The surface this nanobody covers is a helical face of a WXG100 family type VII secretion target from Chloroflexota. Leucines and an alanine give it a hydrophobic patch, accompanied by asparagines, a histidine, a tyrosine and charges of both signs. Every structure and outcome here is computed, and none is measured.

Target sequence: MTTLHFDMDAGYQTADQIKAFRENVHEQLRALSARVNNQFVGGEWQGQAAEAFRTEFNDWANYQLLPQLNALESLELALRTHVDNWGQTSSSFMP

Starting nanobody: QVQLVESGGGLVQAGGSLRLSCAASGLTSSLIIRGWFRQAPGKEREFVAAIEWDGSTEYADSVKGRFTISRDNSKNTQYLQMNSLKPEDTAVYYCAAGAVSGYYSSPGFGYWGQGTQVTVSS

A model of the two together, with the target as the first chain:
């Protein structure tokens, strides 16, 4: 027999960790973008191959990474919704 | 499916003001870079303003002190307040969004609106 249980504190804590992970990825991307776009390509490495690399990097960030960060944000919000709904149900039980 | 839609363009006298809006859908990350570009007839698209996810802003020299970029993340919307408009500001204005920080060139943005015309008469 399985008992239904939901730890509201653990739920919010997990959602907070997902948020922190998204923010860490973005902070690292910010540093990497500055390195690639503003220092490496067109500065330390020049030419047609360097510009092709810049294009590949920017396309990856915009069309691969950003949609995944968007999906992860949706996952965080879904979890927060579950925790909120559980809290609302518990509150209704407490006359 | 990402969609950016500009509004607020129009005809205005020199010295006047306009506020542009850009509503985004399909792109809900709070970690996006938002930008405005413009393109005058016969010219290349040029950077106007950007706002980073942390709220920091950058402007083209030609618009500093006259234009202000802002955003409302709860409405997934960005704005461009354009004051002290000049005939030289006449262009199609495009909103843009992406993940690439600190590189405010057209290739650095992945998502674009259709554009809204701003015309400043002398």
């Amino acid at each position: 027999m399985t008992t239904l249980h939901f730890d509201m504190d653990a739920g919010y804590q997990t959602a907070d960790q997902i948020k922190a992970f998204r923010e860490n990825v973005h902070e690292q991307l910010r540093a990497l973008s500055a390195r690639v776009n503003n220092q490496f390509v067109g500065g330390e490495w020049q030419g047609q191959a360097a510009e092709a690399f810049r294009t590949e990097f920017n396309d990856w960030a915009n069309y691969q990474l950003l949609p995944q960060l968007n999906a992860l944000e949706s996952l965080e919000l879904a979890l927060r919704t579950h925790v909120d709904n559980w809290g609302q149900t518990s509150s209704s039980f407490m006359p | 499916q990402v969609q950016l839609v500009e509004s607020g363009g129009g005809l205005v006298q020199a010295g006047g003001s306009l506020r542009l809006s850009c509503a985004a859908s399909g792109l809900t990350s709070s970690l996006i870079i938002r930008g405005w570009f413009r393109q005058a007839p016969g010219k290349e698209r040029e950077f106007v303003a950007a706002i980073e996810w942390d709220g920091s802003t950058e402007y083209a020299d030609s618009v500093k002190g006259r234009f202000t970029i802002s955003r409302d993340n709860s409405k997934n919307t960005q704005y461009l307040q354009m004051n002290s408009l000049k005939p030289e500001d006449t262009a199609v204005y495009y909103c843009a969004a992406g993940a690439v920080s600190g590189y405010y060139s057209s290739p650095g943005f992945g998502y674009w609106g259709q554009g809204t015309q701003v015309t400043v008469s002398s």

Numbering runs sequentially along each chain, without an antibody scheme. At the start, the binder's CDR1 meets target L66, N70 and E73, while CDR2 meets target H26 and R30. CDR3 places A99 against target A61 and L66, and its backbone hydrogen-bonds to target S33, N38, N62 and Y63. Each design is made from the best so far, the incumbent, and compared with it.

## Design 1: Y111->R

Y111->R in CDR3 ranks worse, so the starting design stays. The tyrosine rests against target Y63 and hydrogen-bonds to the backbone of target N62. Arginine still reaches Y63 but loses the bond, and its flexible chain is probably a poorer partner for an aromatic ring.

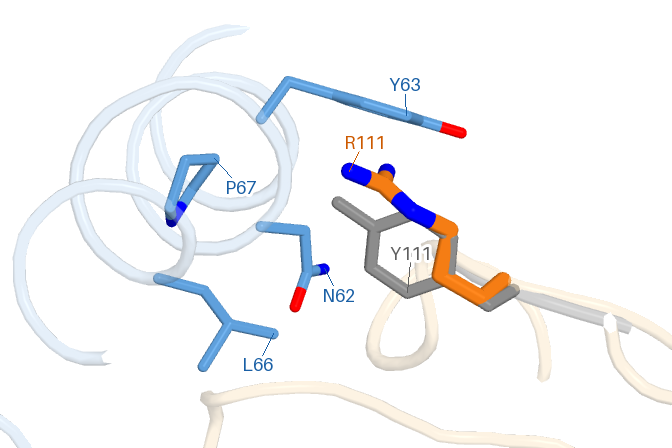
Y111->R beside target N62 and Y63, with the old side chain gray, the new one orange and target residues blue. In every panel, a dashed line is a polar contact in that particular model; the text follows the consensus of the predictions, so the two can differ.

## Design 2: L31->D, W53->K, V100->Y, G110->T

Combining L31->D, W53->K, V100->Y and G110->T across the CDRs is strongly disfavored by the calculation. In the incumbent, binder W53 engages target H26, V100 lies against target N58, and the G110 backbone bonds to target Y63. The variant has no reliable placement on the target, so the damage cannot be traced to a contact.

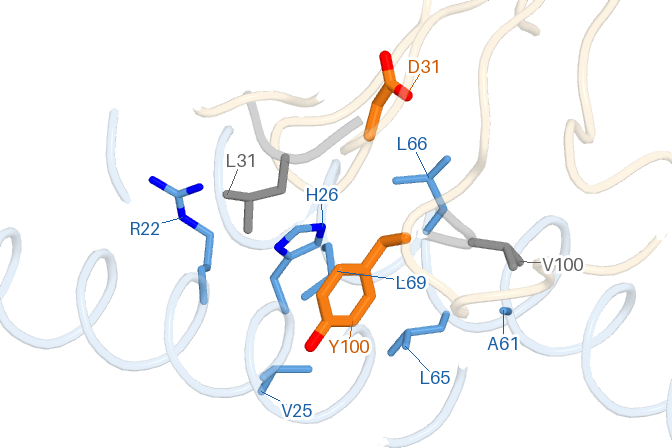
V100->Y and L31->D, overlaid on the incumbent's pose, with target R22, H26, A61 and L66.

## Design 3: L31->F, I32->L, A99->F, P107->Y

With L31->F and I32->L in CDR1 plus A99->F and P107->Y in CDR3, the design ranks far worse and is dropped. Of the original residues, only A99 is well engaged, at target A61, N62 and L66. The added rings may crowd the interface, but the modelled pose is too uncertain to tell.

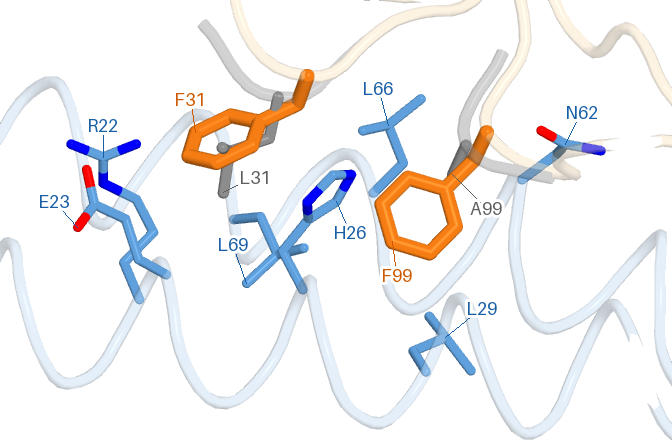
A99->F and L31->F with target H26, L29, N62 and L66.

## Design 4: S56->N, Y111->F

S56->N in CDR2 and Y111->F in CDR3 leave the ranking about level, and neither is kept. Position 56 has no lasting target contact either way. Phenylalanine keeps the packing against target Y63 and gives up the bond to target N62. Since arginine loses that same bond and fares worse, the ring seems to matter more than the hydroxyl.

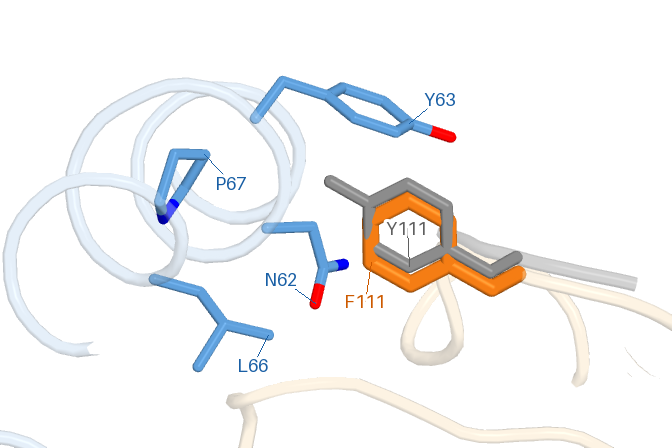
Y111->F beside target N62, Y63 and P67.

## Design 5: P107->N

The modelled interface improves with P107->N in CDR3, and this becomes the incumbent. Proline only grazes target N58, whereas the asparagine hydrogen-bonds to it through the backbone. Proline lacks an amide hydrogen and restricts the main chain, so the gain may owe more to removing it than to the new side chain.

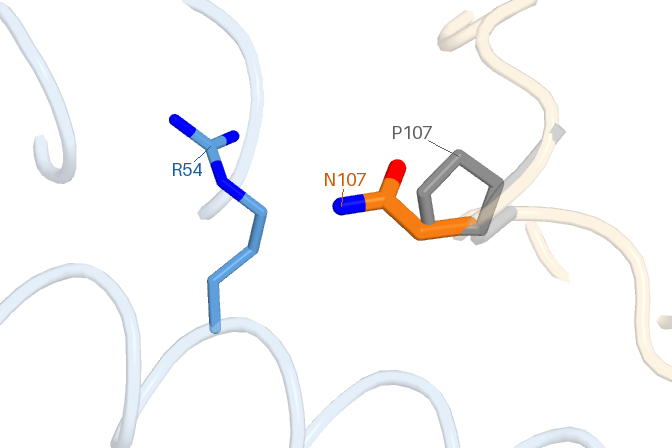
P107->N with target R54.

## Design 6: L31->D, W53->F, G102->L, Y103->L

The design carrying L31->D, W53->F, G102->L and Y103->L is expected to be a much weaker binder and is discarded. Binder D31 gains a salt bridge to target R22 but sits near the like charge of target E73, while F53 still covers target H26. In CDR3, the G102 backbone bond to target N38 disappears, as does the Y103 packing against target N37 and R54. Those losses plausibly outweigh the new contacts, though no mutation is isolated.

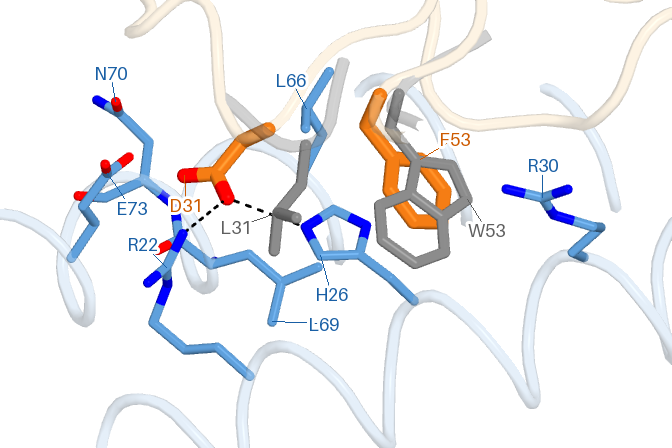
L31->D and W53->F with target R22, H26, R30 and E73.

## Design 7: I32->T, G102->V, G108->T, Y111->L

Together, I32->T, G102->V, G108->T and Y111->L rank far worse, and the incumbent stands. There, binder I32 touches target L66, Y111 lies on target N62 and Y63, and the glycine backbones bond to target N38 and N62. Branched side chains could distort CDR3 at those glycines, but without a dependable pose this is conjecture.

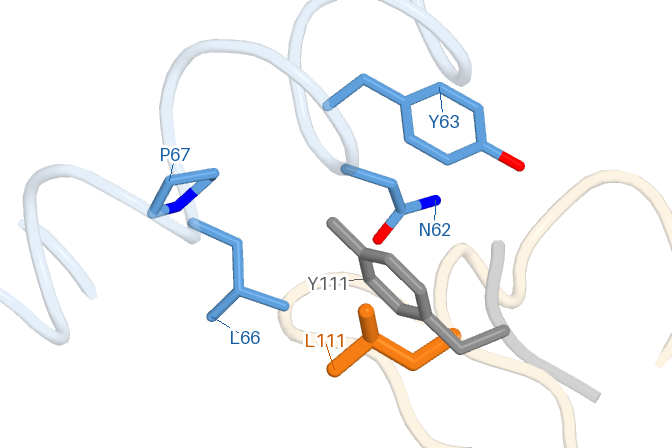
Y111->L beside target N62, Y63 and L66.

## Design 8: S29->F, L31->Y

The calculation favors the CDR1 pair S29->F and L31->Y, and both are carried forward. Binder position 29, previously unengaged, now lies across target L66, L69, N70 and E73, with a backbone bond to N70. Y31 keeps leucine's packing against target H26 and adds a hydrogen bond to target E23. The larger rings appear to repay the loss of the binder's I32 contact and S101 backbone bond, although their shares cannot be separated.

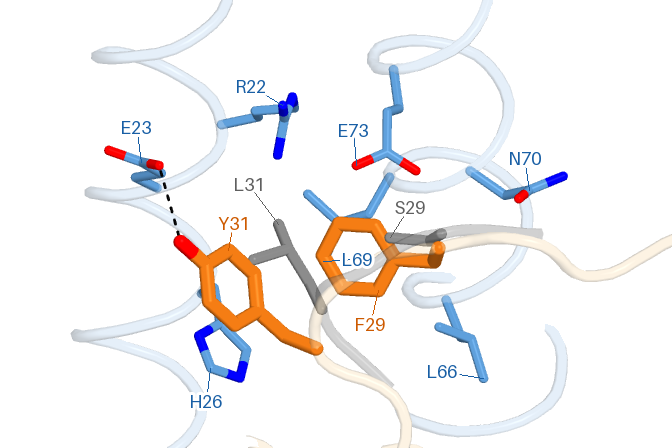
L31->Y and S29->F with target E23, H26, L69 and N70.

## Design 9: W53->R

On its own, W53->R in CDR2 makes the modelled interface deteriorate and is not retained. Tryptophan spreads its broad ring over target H26 and R30, while arginine merely brushes target E23. Binder F29 also loses its hold on target L69 and E73 and its bond to N70, suggesting that the disturbance extends into CDR1.

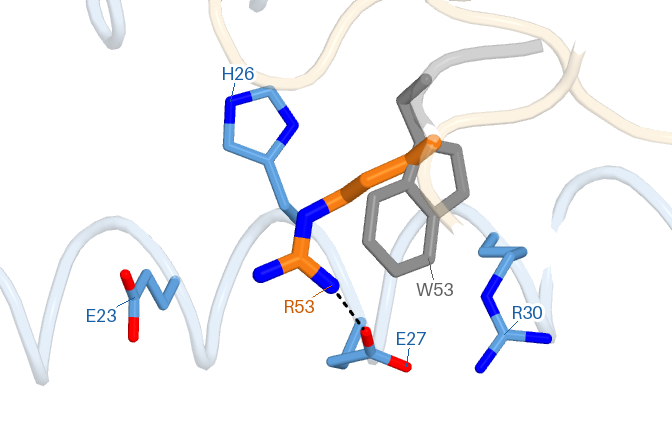
W53->R with target E23, H26 and R30.

## Design 10: F29->S, W53->R, A99->I, G108->A

F29->S, W53->R, A99->I and G108->A rank better as a set, and all pass into the new incumbent. Binder I99 extends beyond alanine's contact with target L66 to reach target H26, L29 and A61, apparently filling the hydrophobic patch more fully. The restored S29 trades ring packing for a hydrogen bond to target E73, Y31 spreads onto target R22, L69 and E73, and A108 preserves the backbone bond to target N62.

Binder R53 now forms a salt bridge with target E23, despite lying near target R22. The same mutation is disfavored alone, so either its new surroundings suit it or the other mutations cover its cost.

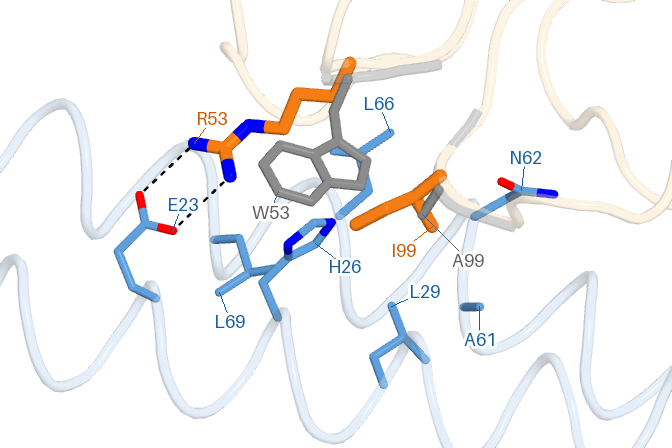
A99->I and W53->R with target E23, H26, L29, A61 and L66.

## Design 11: S29->G, S30->V

A weaker binder is expected from S29->G with S30->V, so both CDR1 serines stay. Between them they hydrogen-bond to target N70 and E73. Glycine makes no consistent contact, and valine only leans on E73. This polar edge seems to prefer hydroxyl groups, which neither replacement offers.

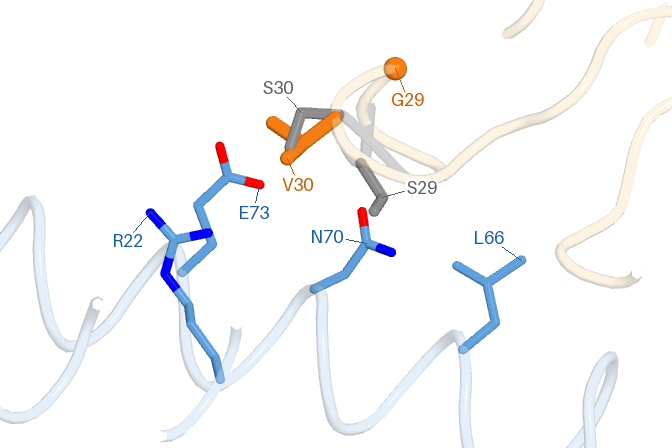
S30->V and S29->G with target R22, N70 and E73.

## Design 12: V100->I

V100->I in CDR3 makes essentially no difference to the ranking, and valine remains. Both residues sit against target N58, and isoleucine also reaches target S33. An extra methyl group against a polar side chain probably offers little hydrophobic benefit.

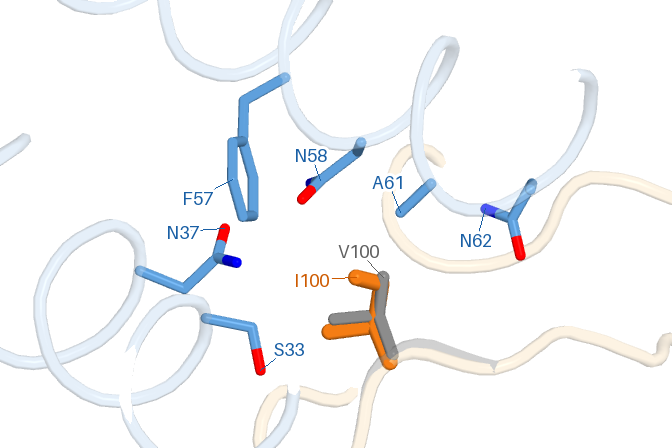
V100->I with target S33, N58 and A61.

## Design 13: S30->D, Y31->D, V100->I, N107->Y

Under S30->D, Y31->D, V100->I and N107->Y, the modelled interface deteriorates sharply, and nothing is kept. Binder D30 loses serine's bonds to target E73. D31 pairs with target R22 but sheds much of tyrosine's packing and brings negative charge near E73. Y107 loses the backbone bond to target N58. Since V100->I is neutral alone, the other mutations are the likelier causes.

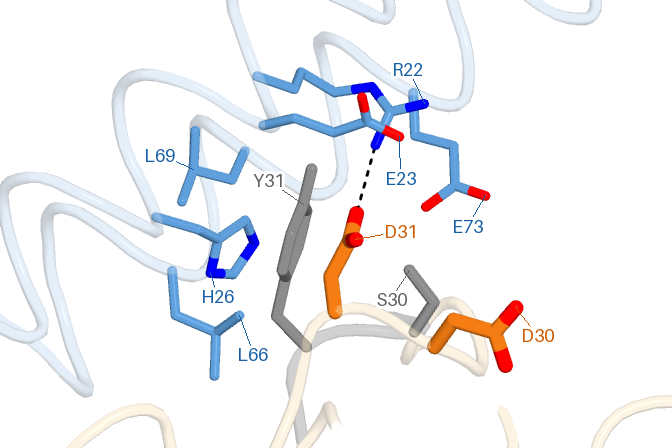
Y31->D and S30->D with target R22, H26 and E73.

## Design 14: S30->R

S30->R in CDR1 is disfavored by the calculation, leaving the incumbent in place. The arginine replaces serine's hydrogen bonds to target E73 with a salt bridge, but also approaches the positive target R22. Binder S29 and Y31 lose their own contacts with E73. Repulsion and disturbed neighbors apparently cost more than the salt bridge returns.

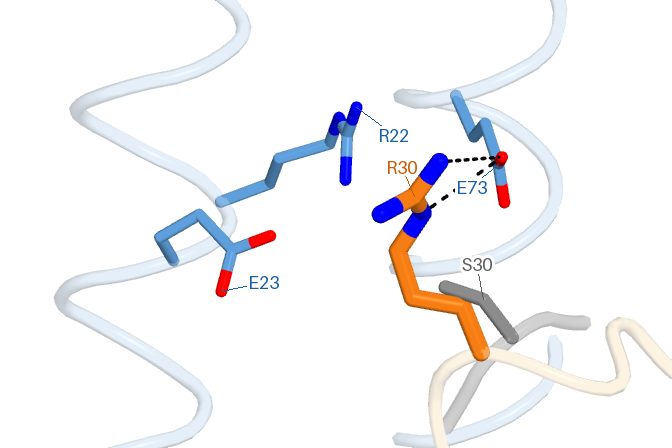
S30->R with target R22, E23 and E73.

## Design 15: G98->W

G98->W in CDR3 ranks far worse and is rejected. The glycine only skims target N62 and L66, and with tryptophan the complex cannot be modelled convincingly. The loop may need glycine's small size or backbone freedom, so sparse contact need not mean spare room.

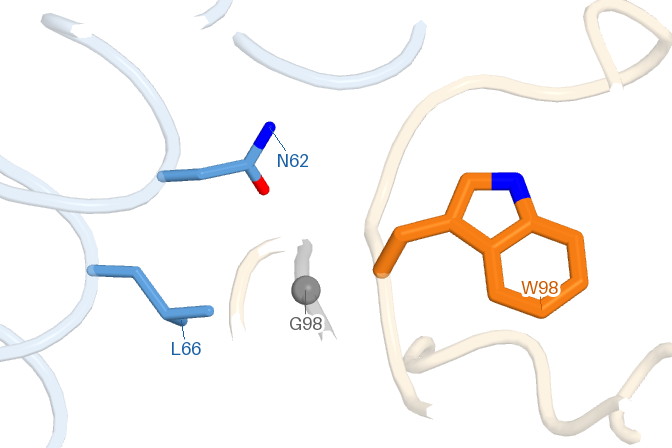
G98->W beside target N62 and L66.

## Design 16: I99->V, Y103->R

With I99->V and Y103->R in CDR3, the nanobody is expected to be a far weaker binder, and the incumbent holds. Valine stays on the hydrophobic patch but no longer reaches target H26. Arginine gains a backbone bond to target N38, yet loses tyrosine's packing on target N37 and its hydrogen bond to target R54, placing a like charge there instead. Binder L27 also leaves target L66. Either mutation, or both, could be responsible.

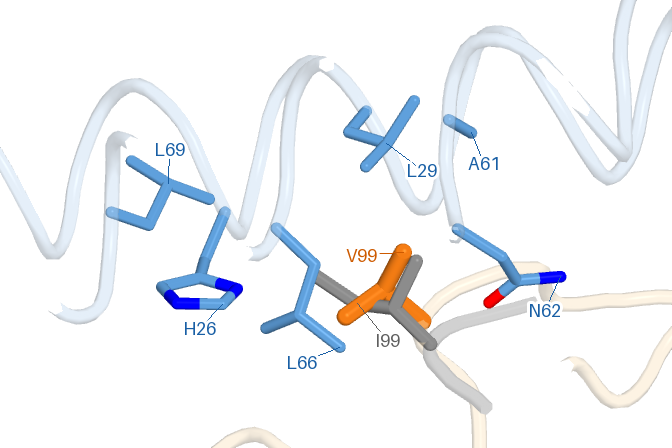
I99->V with target H26, L29, A61 and L66.

## What this target wants

The best overall is design 10, which ranks far above the start and has a confidently predicted interface. Its net mutations are L31->Y, W53->R, A99->I, P107->N and G108->A.

Final nanobody: QVQLVESGGGLVQAGGSLRLSCAASGLTSSYIIRGWFRQAPGKEREFVAAIERDGSTEYADSVKGRFTISRDNSKNTQYLQMNSLKPEDTAVYYCAAGIVSGYYSSNAFGYWGQGTQVTVSS

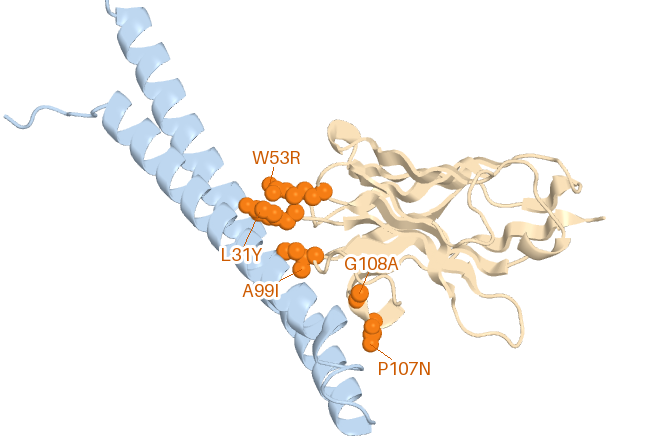
The final complex, with the target pale blue, the binder pale orange and side chains that differ from the start as orange spheres.

The predictions favor hydrophobic cover for the target's L29, A61 and L66 patch, supplied here by binder I99 with help from L27. Around it, they favor a CDR3 whose backbone at 99, 102, 107, 108 and 110 can bond to target N38, N58, N62 and Y63. That goes with glycine at 98, small residues at 102, 108 and 110, and asparagine over proline at 107. An aromatic ring suits binder position 111, and tyrosine at 103 meets target R54 without repelling it.

In CDR1, the favored arrangement has serines at 29 and 30 facing target N70 and E73, though phenylalanine at 29 also features in an improved design. Tyrosine at 31 combines packing with hydrogen bonds. Arginine at 53 is favored only in company, and many of these preferences likewise rest on grouped mutations.

The predictions argue against bulk at the small CDR3 positions and against charges placed where the target carries both signs. Between target R22 and E73, aspartate at binder 31 or arginine at binder 30 finds a partner and a like charge together, and the favored designs keep those positions neutral.